# Interface mutations in a minibinder against a DsrE/DsrF-like protein

The binder covers a surface of helices, loops and strands on a bacterial DsrE/DsrF-like family protein, where hydrophobic side chains lie among charged ones.

Target sequence: MNDARTVILHASQNPHDVTRAVNSARHLHAAHPELDVRVIVNGSALDGLLASGAPSAPDGVRVQACAVGLGKRGADADALPRGVETVPGAITTIVEAELAGAVYVRI

Starting binder, 82 residues: SKEVEKLSDVELVKAFMKFLKENEDGDDEENPLFQALYDAVHKRLIKGLKSKKERAAYLKAVREGGFIQVIAFFAKFVKANQ

Backbone model:
Amino acid sequence: MNDARTVILHASQNPHDVTRAVNSARHLHAAHPELDVRVIVNGSALDGLLASGAPSAPDGVRVQACAVGLGKRGADADALPRGVETVPGAITTIVEAELAGAVYVRI
Amino acid sequence: SKEVEKLSDVELVKAFMKFLKENEDGDDEENPLFQALYDAVHKRLIKGLKSKKERAAYLKAVREGGFIQVIAFFAKFVKANQ
Repeated sequence: MNDARTVILHASQNPHDVTRAVNSARHLHAAHPELDVRVIVNGSALDGLLASGAPSAPDGVRVQACAVGLGKRGADADALPRGVETVPGAITTIVEAELAGAVYVRI
Repeated sequence: SKEVEKLSDVELVKAFMKFLKENEDGDDEENPLFQALYDAVHKRLIKGLKSKKERAAYLKAVREGGFIQVIAFFAKFVKANQ
């Protein structure tokens, strides 16, 4: 209910979805700095974080990669851009956040 | 499957969440177990949501957010009925 108004932007299907999600998150944070903005990435979108030129996490935005998905791709946190964190599992993290009141947006 | 249909609502939430933890990369929508879990949850939500307004809100959320909304709604539904 009063959970700091978390918004989850979920990128999962294409590497380009990461760029769109990070850009959207940056704009959302700039317009509404009180929001807890989280970009959560799994699936094929993870390639957008592992690629050369992948975006760093913007100030005030949490960008979080699925550790399971990274492992499937032979990667770990060391391969991620500056400021990008891991979560143990993207889908369970999203469901738990929604149970706590988060707004979910599929990118 | 018939085994999924026999689960209580609480057991079904746990089974679906367990499946999702094993499939966090999101590439298993063609899996027969996923389909059975999804169908069981969807059917119970449609039956258990008492009003047309509630069912419409659920269906809209699923249309816009996919299977994550199915499990999120069901988990909330089960919690509310405990």

Nothing here is measured at the bench: the structures are predicted, and each outcome reflects a computed score. Each step mutates the incumbent, the best design so far, and its mutations are carried forward only where stated. Target residues are labelled as such, and all others belong to the binder.

## The loop and surrounding helices

Step 1 makes D25N in the loop after helix 2. D25 forms a salt bridge with target R73, hydrogen-bonds to the backbone of target G43 and rests against target G69 and K72. The variant ranks far lower and has no reliable bound position. Asparagine keeps roughly the same shape, so the missing negative charge is the likely cause.

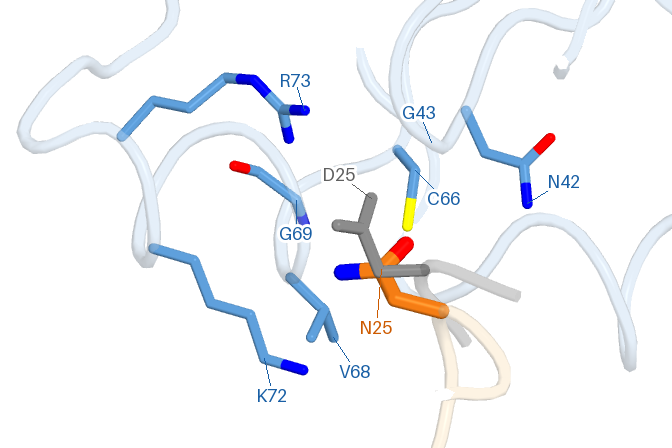
D25N near target G43, K72 and R73, with the old side chain gray, the new one orange and target residues blue. Dashes in these pictures mark polar contacts in a single prediction; some don't hold up in repeat predictions, and the text doesn't count them.

In step 2, A72D replaces a helix 5 alanine that lies against target E98. The predicted effect is strongly negative. The binder cannot be placed with confidence, plausibly because the two carboxylates repel.

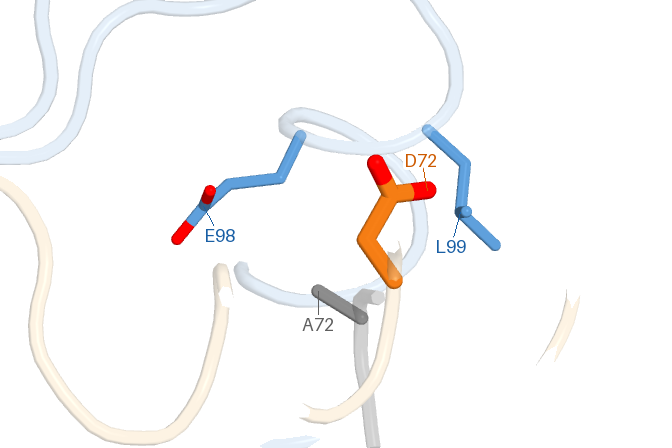
A72D beside target E98 and L99.

Step 3 combines L20R/G26H. L20 in helix 2 contacts target I91, while G26 in the loop grazes target N42 and I91. The pair underperforms badly in silico, leaving the complex uncertain. A charge on a hydrophobic contact or lost glycine flexibility could each be responsible.

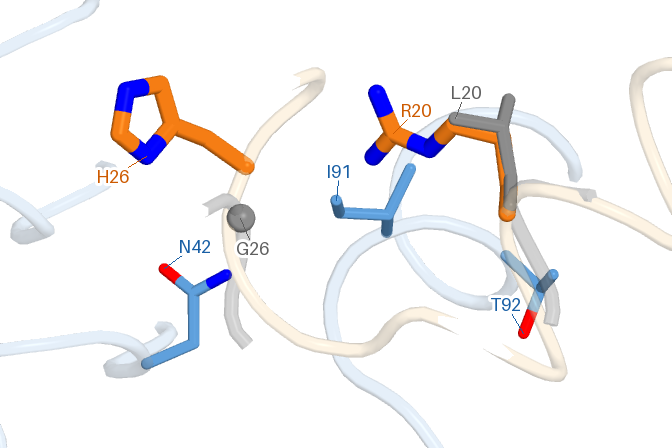
L20R/G26H laid onto the earlier design's pose, with target N42, I91 and T92.

Step 4 introduces V13E/D39N in helices 2 and 3, where neither original residue holds a steady target contact. The variant ranks higher and becomes the incumbent, carrying both mutations forward. The new residues also lack steady contacts, so the interface does not explain the gain, and neither can be credited alone.

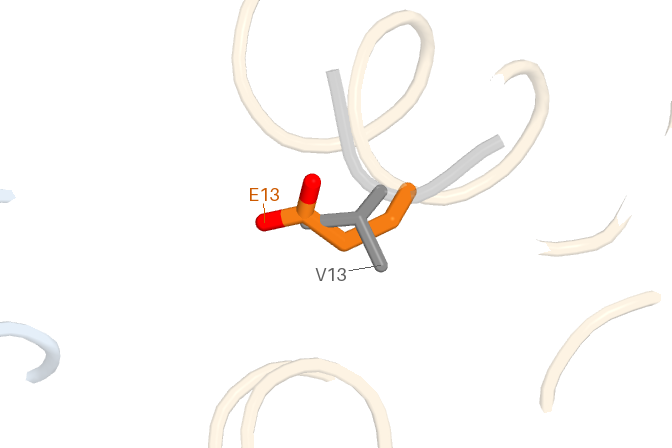
V13E, with no target residue close enough to draw.

Step 5 tests A72E, again at the alanine facing target E98. It is far inferior by the score. The glutamate sits against target E98, bringing like charges together, which probably accounts for the drop. I71 gains contact with target V95, but M17 loses target T92 and Q69 loses target Y104.

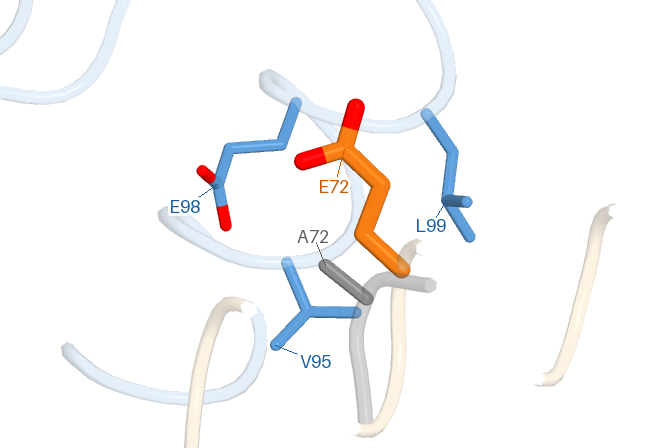
A72E with target V95, E98 and L99.

M17L, in step 6, alters a helix 2 methionine that leans on target T92 and V95. The variant ranks lower. Leucine holds neither contact, and K21 also leaves target T92, suggesting that methionine's longer, flexible chain is needed to span the gap.

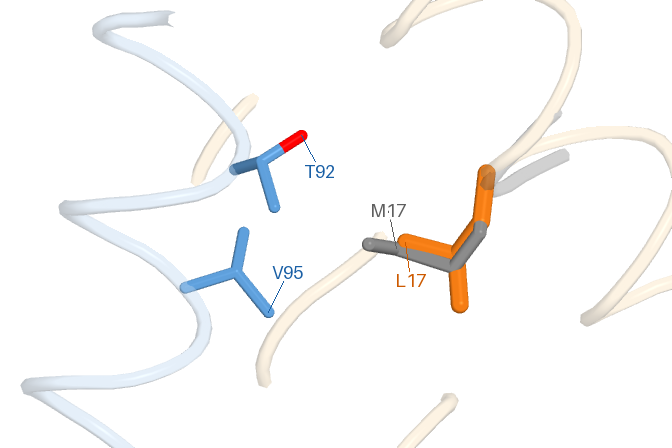
M17L near target T92 and V95.

Step 7 applies K21Y to the helix 2 lysine lying along target T92. The predicted effect is large and negative. Tyrosine only brushes that threonine, and E24 loses its backbone hydrogen bond to target N42. The rigid ring may fit poorly and displace the adjoining loop.

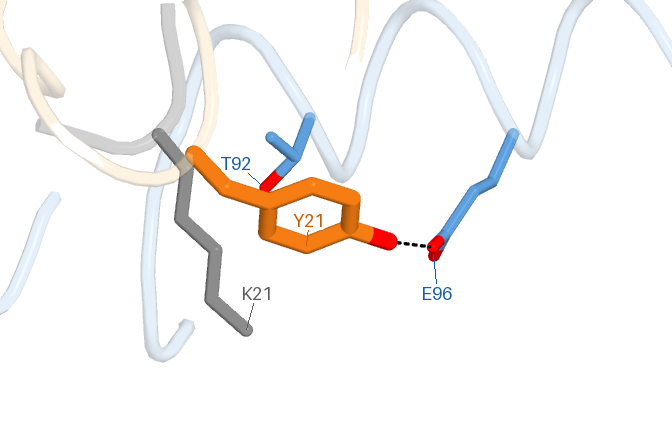
K21Y near target T92 and E96.

## Loop positions 24 to 26

Step 8, D25G, removes the side chain that links target G43 and R73. The design underperforms by a wide margin. Glycine retains only a glancing contact with target G43. Although M17 picks up target I91, K21 and E24 give up some contacts, so the aspartate appears to position its neighbours as well as supply charge.

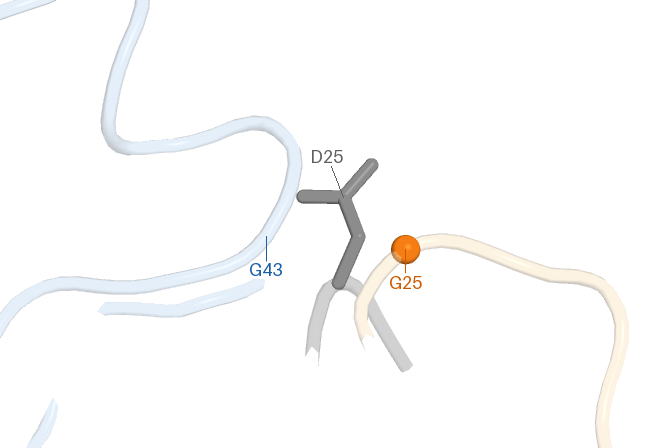
D25G and target G43, with the old binder laid onto the new pose.

In step 9, G26D replaces the glycine that skims target N42 and I91. The result is inferior by the score. Aspartate scarcely reaches target K72, to which the backbones of E24 and D25 now hydrogen-bond, while E24 loses its bond to target N42 and its packing against target T92. Glycine may permit a more suitable loop conformation.

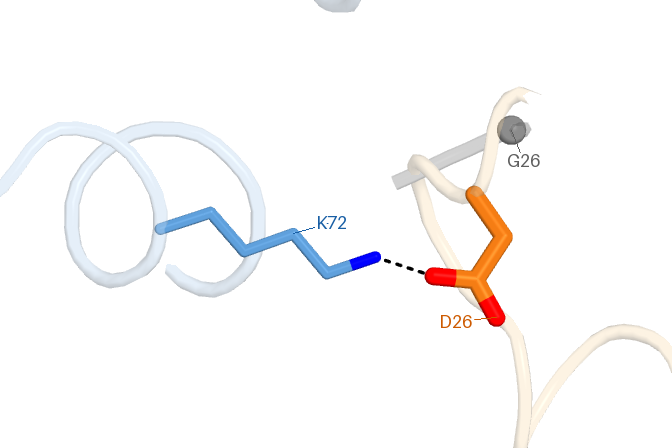
G26D and target K72, with the old binder laid onto the new pose.

Step 10 makes E24R. E24 nestles among target V68, G89, I91 and T92, hydrogen-bonding to the backbone of target A90, I91 and T92 and to that threonine's side chain. The variant ranks far lower, with no dependable docking. Arginine is probably too long for this niche at the start of a target helix, and it cannot accept bonds from the exposed backbone NH groups.

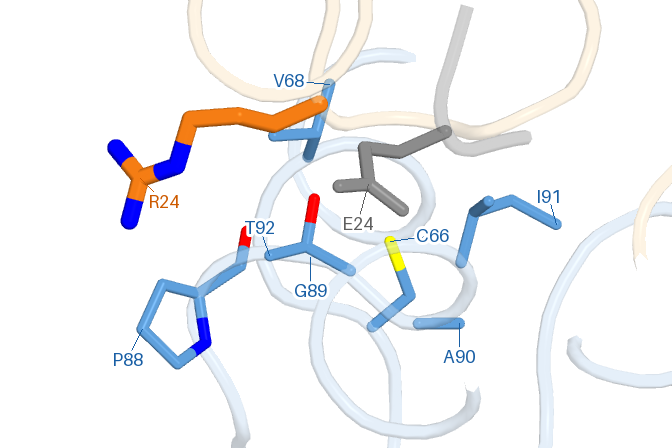
E24R among target V68, G89, A90, I91 and T92.

## Helices 4 and 5

Step 11 puts A72L at the alanine next to target E98. The predicted effect is sharply negative. Leucine touches target E98 and L99, but M17, Q69 and K76 lose target T92, Y104 and L99, respectively. Its bulk may prop the surfaces apart.

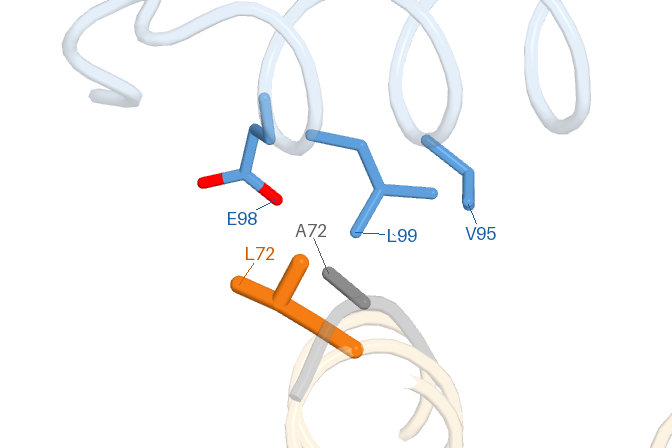
A72L with target V95, E98 and L99.

Step 12 pairs G65Y/K76M. G65 in helix 4 lightly touches target Y104 and R106, and K76 in helix 5 rests on target L99. The pair is far inferior to the incumbent. Tyrosine meets target Y104 and methionine keeps target L99, but Q69 loses target Y104, and M17 and K21 both lose target T92. The ring may crowd out Q69, though its effect is not isolated.

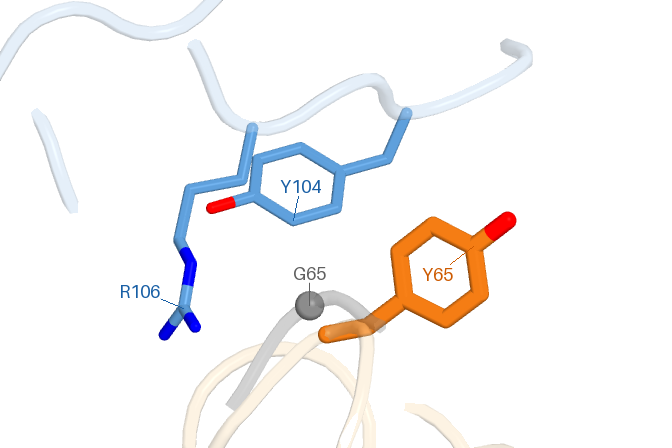
G65Y beside target Y104 and R106.

## The junction of helix 2 and the loop

Step 13, K21S/E24V, changes the lysine on target T92 and the glutamate bonded to target A90 through T92. It ranks much lower. Both new residues make only marginal contact, and N23 and D25 form new hydrogen bonds as I68 and A72 lose packing. Valine's inability to make side-chain hydrogen bonds is a likely cause, although serine may contribute.

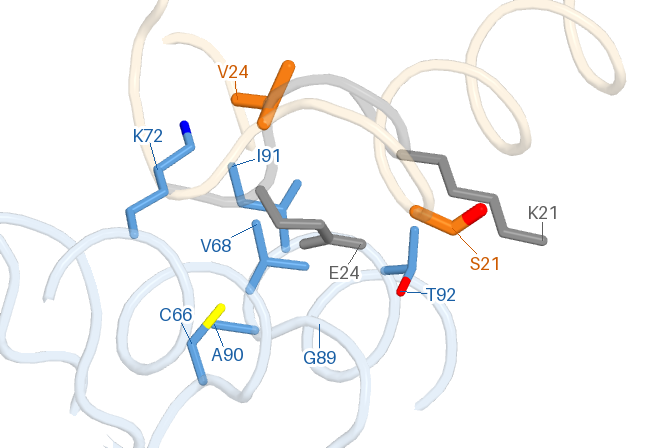
K21S/E24V with target V68, K72, I91 and T92.

In step 14, D25S shortens the residue paired with target R73. The variant underperforms heavily in silico. Serine makes no lasting contact, and E24 takes up target G43 and R73 at the expense of contacts with target G89 and A90. As with asparagine and glycine, the absent carboxylate seems decisive.

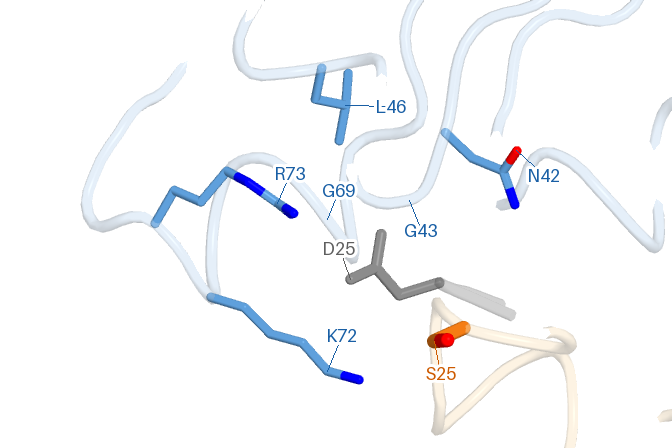
D25S near target G43, K72 and R73.

Step 15 tries E24L at the glutamate tucked against target V68 and I91. It is far inferior by the score, and no bound arrangement is convincing. Hydrophobic packing apparently cannot replace hydrogen bonds to the target backbone.

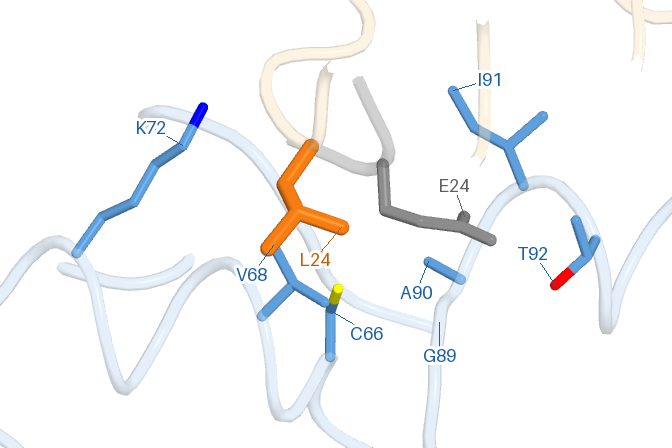
E24L laid onto the earlier design's pose, with target V68, A90, I91 and T92.

L20W/E24I, in step 16, replaces two residues that both contact target I91. The predicted effect is strongly negative, and the binder's placement becomes uncertain. Isoleucine's nonpolar side chain could suffice to explain this, leaving the effect of tryptophan unknown.

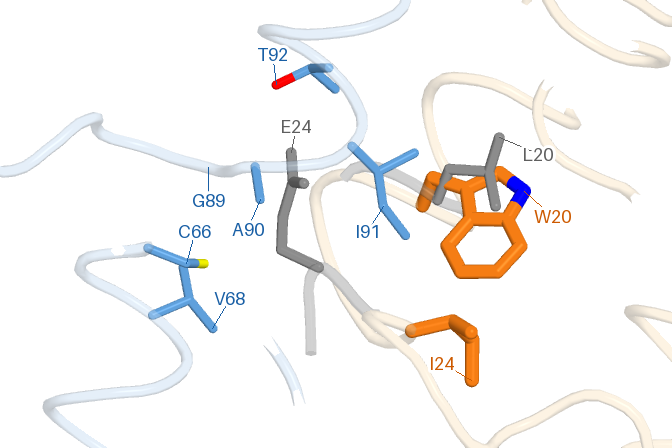
L20W/E24I laid onto the earlier design's pose, with target V68, I91 and T92.

Step 17 makes E24Q at the glutamate that bonds to the backbone of target A90 through T92. The variant outperforms the incumbent and replaces it. Glutamine preserves all of glutamate's contacts, while M17 loses target T92. Length and hydrogen bonding thus seem to matter more than charge. The contacts do not explain the gain, but a neutral amide may be less costly to bury.

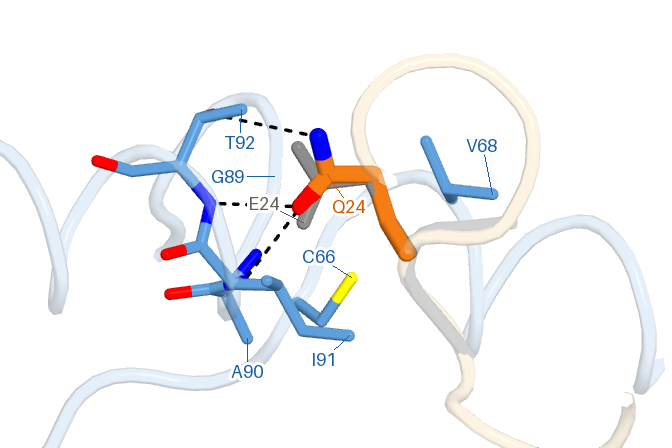
E24Q among target V68, G89, A90, I91 and T92.

## The face toward target E98 and R106

Step 18 introduces E64Q in helix 4, where the glutamate just grazes target R106. The ranking is essentially unchanged, and the incumbent stays. Glutamine makes the same faint contact, and Q69 loses target Y104. The position is probably too peripheral for its charge to matter much.

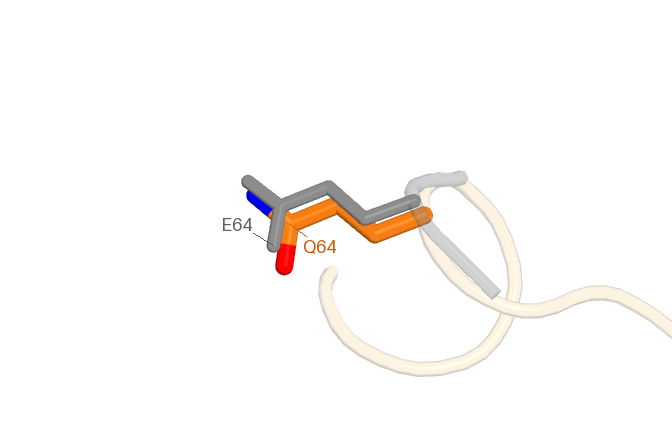
E64Q, with no target residue close enough to draw.

In step 19, A72V replaces the alanine against target E98. The variant ranks far higher and becomes the incumbent. Valine keeps that contact and adds target V95. Its compact, branched side chain plausibly fills space that alanine leaves open, without leucine's reach or an acid's charge.

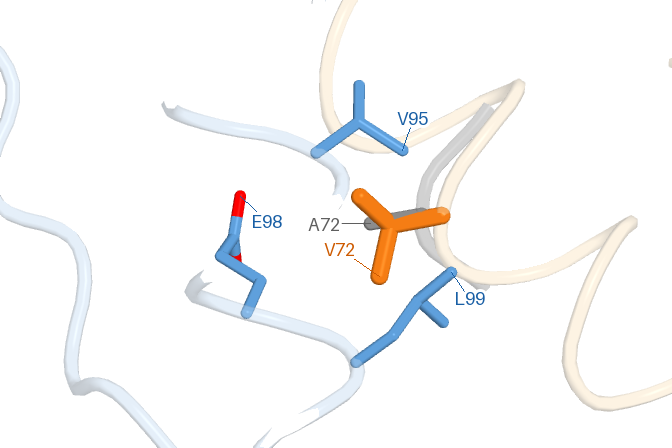
A72V with target V95, E98 and L99.

## The whole interface

The best design overall carries V13E/E24Q/D39N/A72V. It ranks far higher than the start, and its interface is predicted with confidence.

Final binder: SKEVEKLSDVELEKAFMKFLKENQDGDDEENPLFQALYNAVHKRLIKGLKSKKERAAYLKAVREGGFIQVIVFFAKFVKANQ

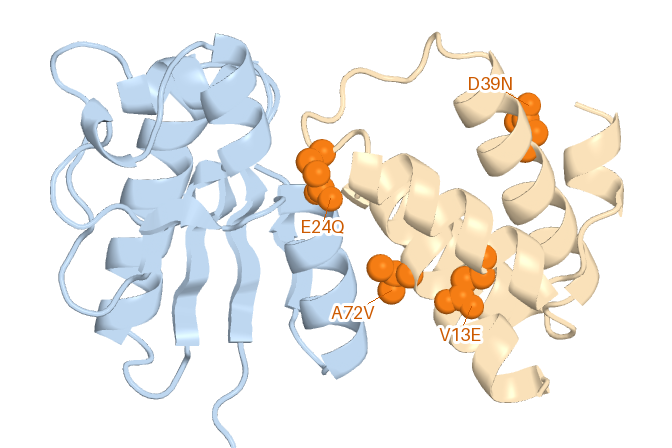
The final complex, with the target pale blue, the binder pale orange and side chains that differ from the start as orange spheres.

The predictions favor a polar loop anchor beside closely fitted hydrophobic contacts. In the loop, they prefer glutamine at 24, bonded to target A90 through T92, aspartate at 25, paired with target K72 and R73, and glycine at 26. Facing target V95, they favor methionine at 17 and valine at 72, with lysine at 21 beside target T92.

L20, F67 and I68 cover target I91, A75 and K76 meet target L99, D27 pairs with target K72, and Q69 hydrogen-bonds to target E98, although no step tests these positions individually. The predictions argue against neutral residues at 25, arginine or aliphatic residues at 24, tyrosine at 21, and acids or leucine at 72.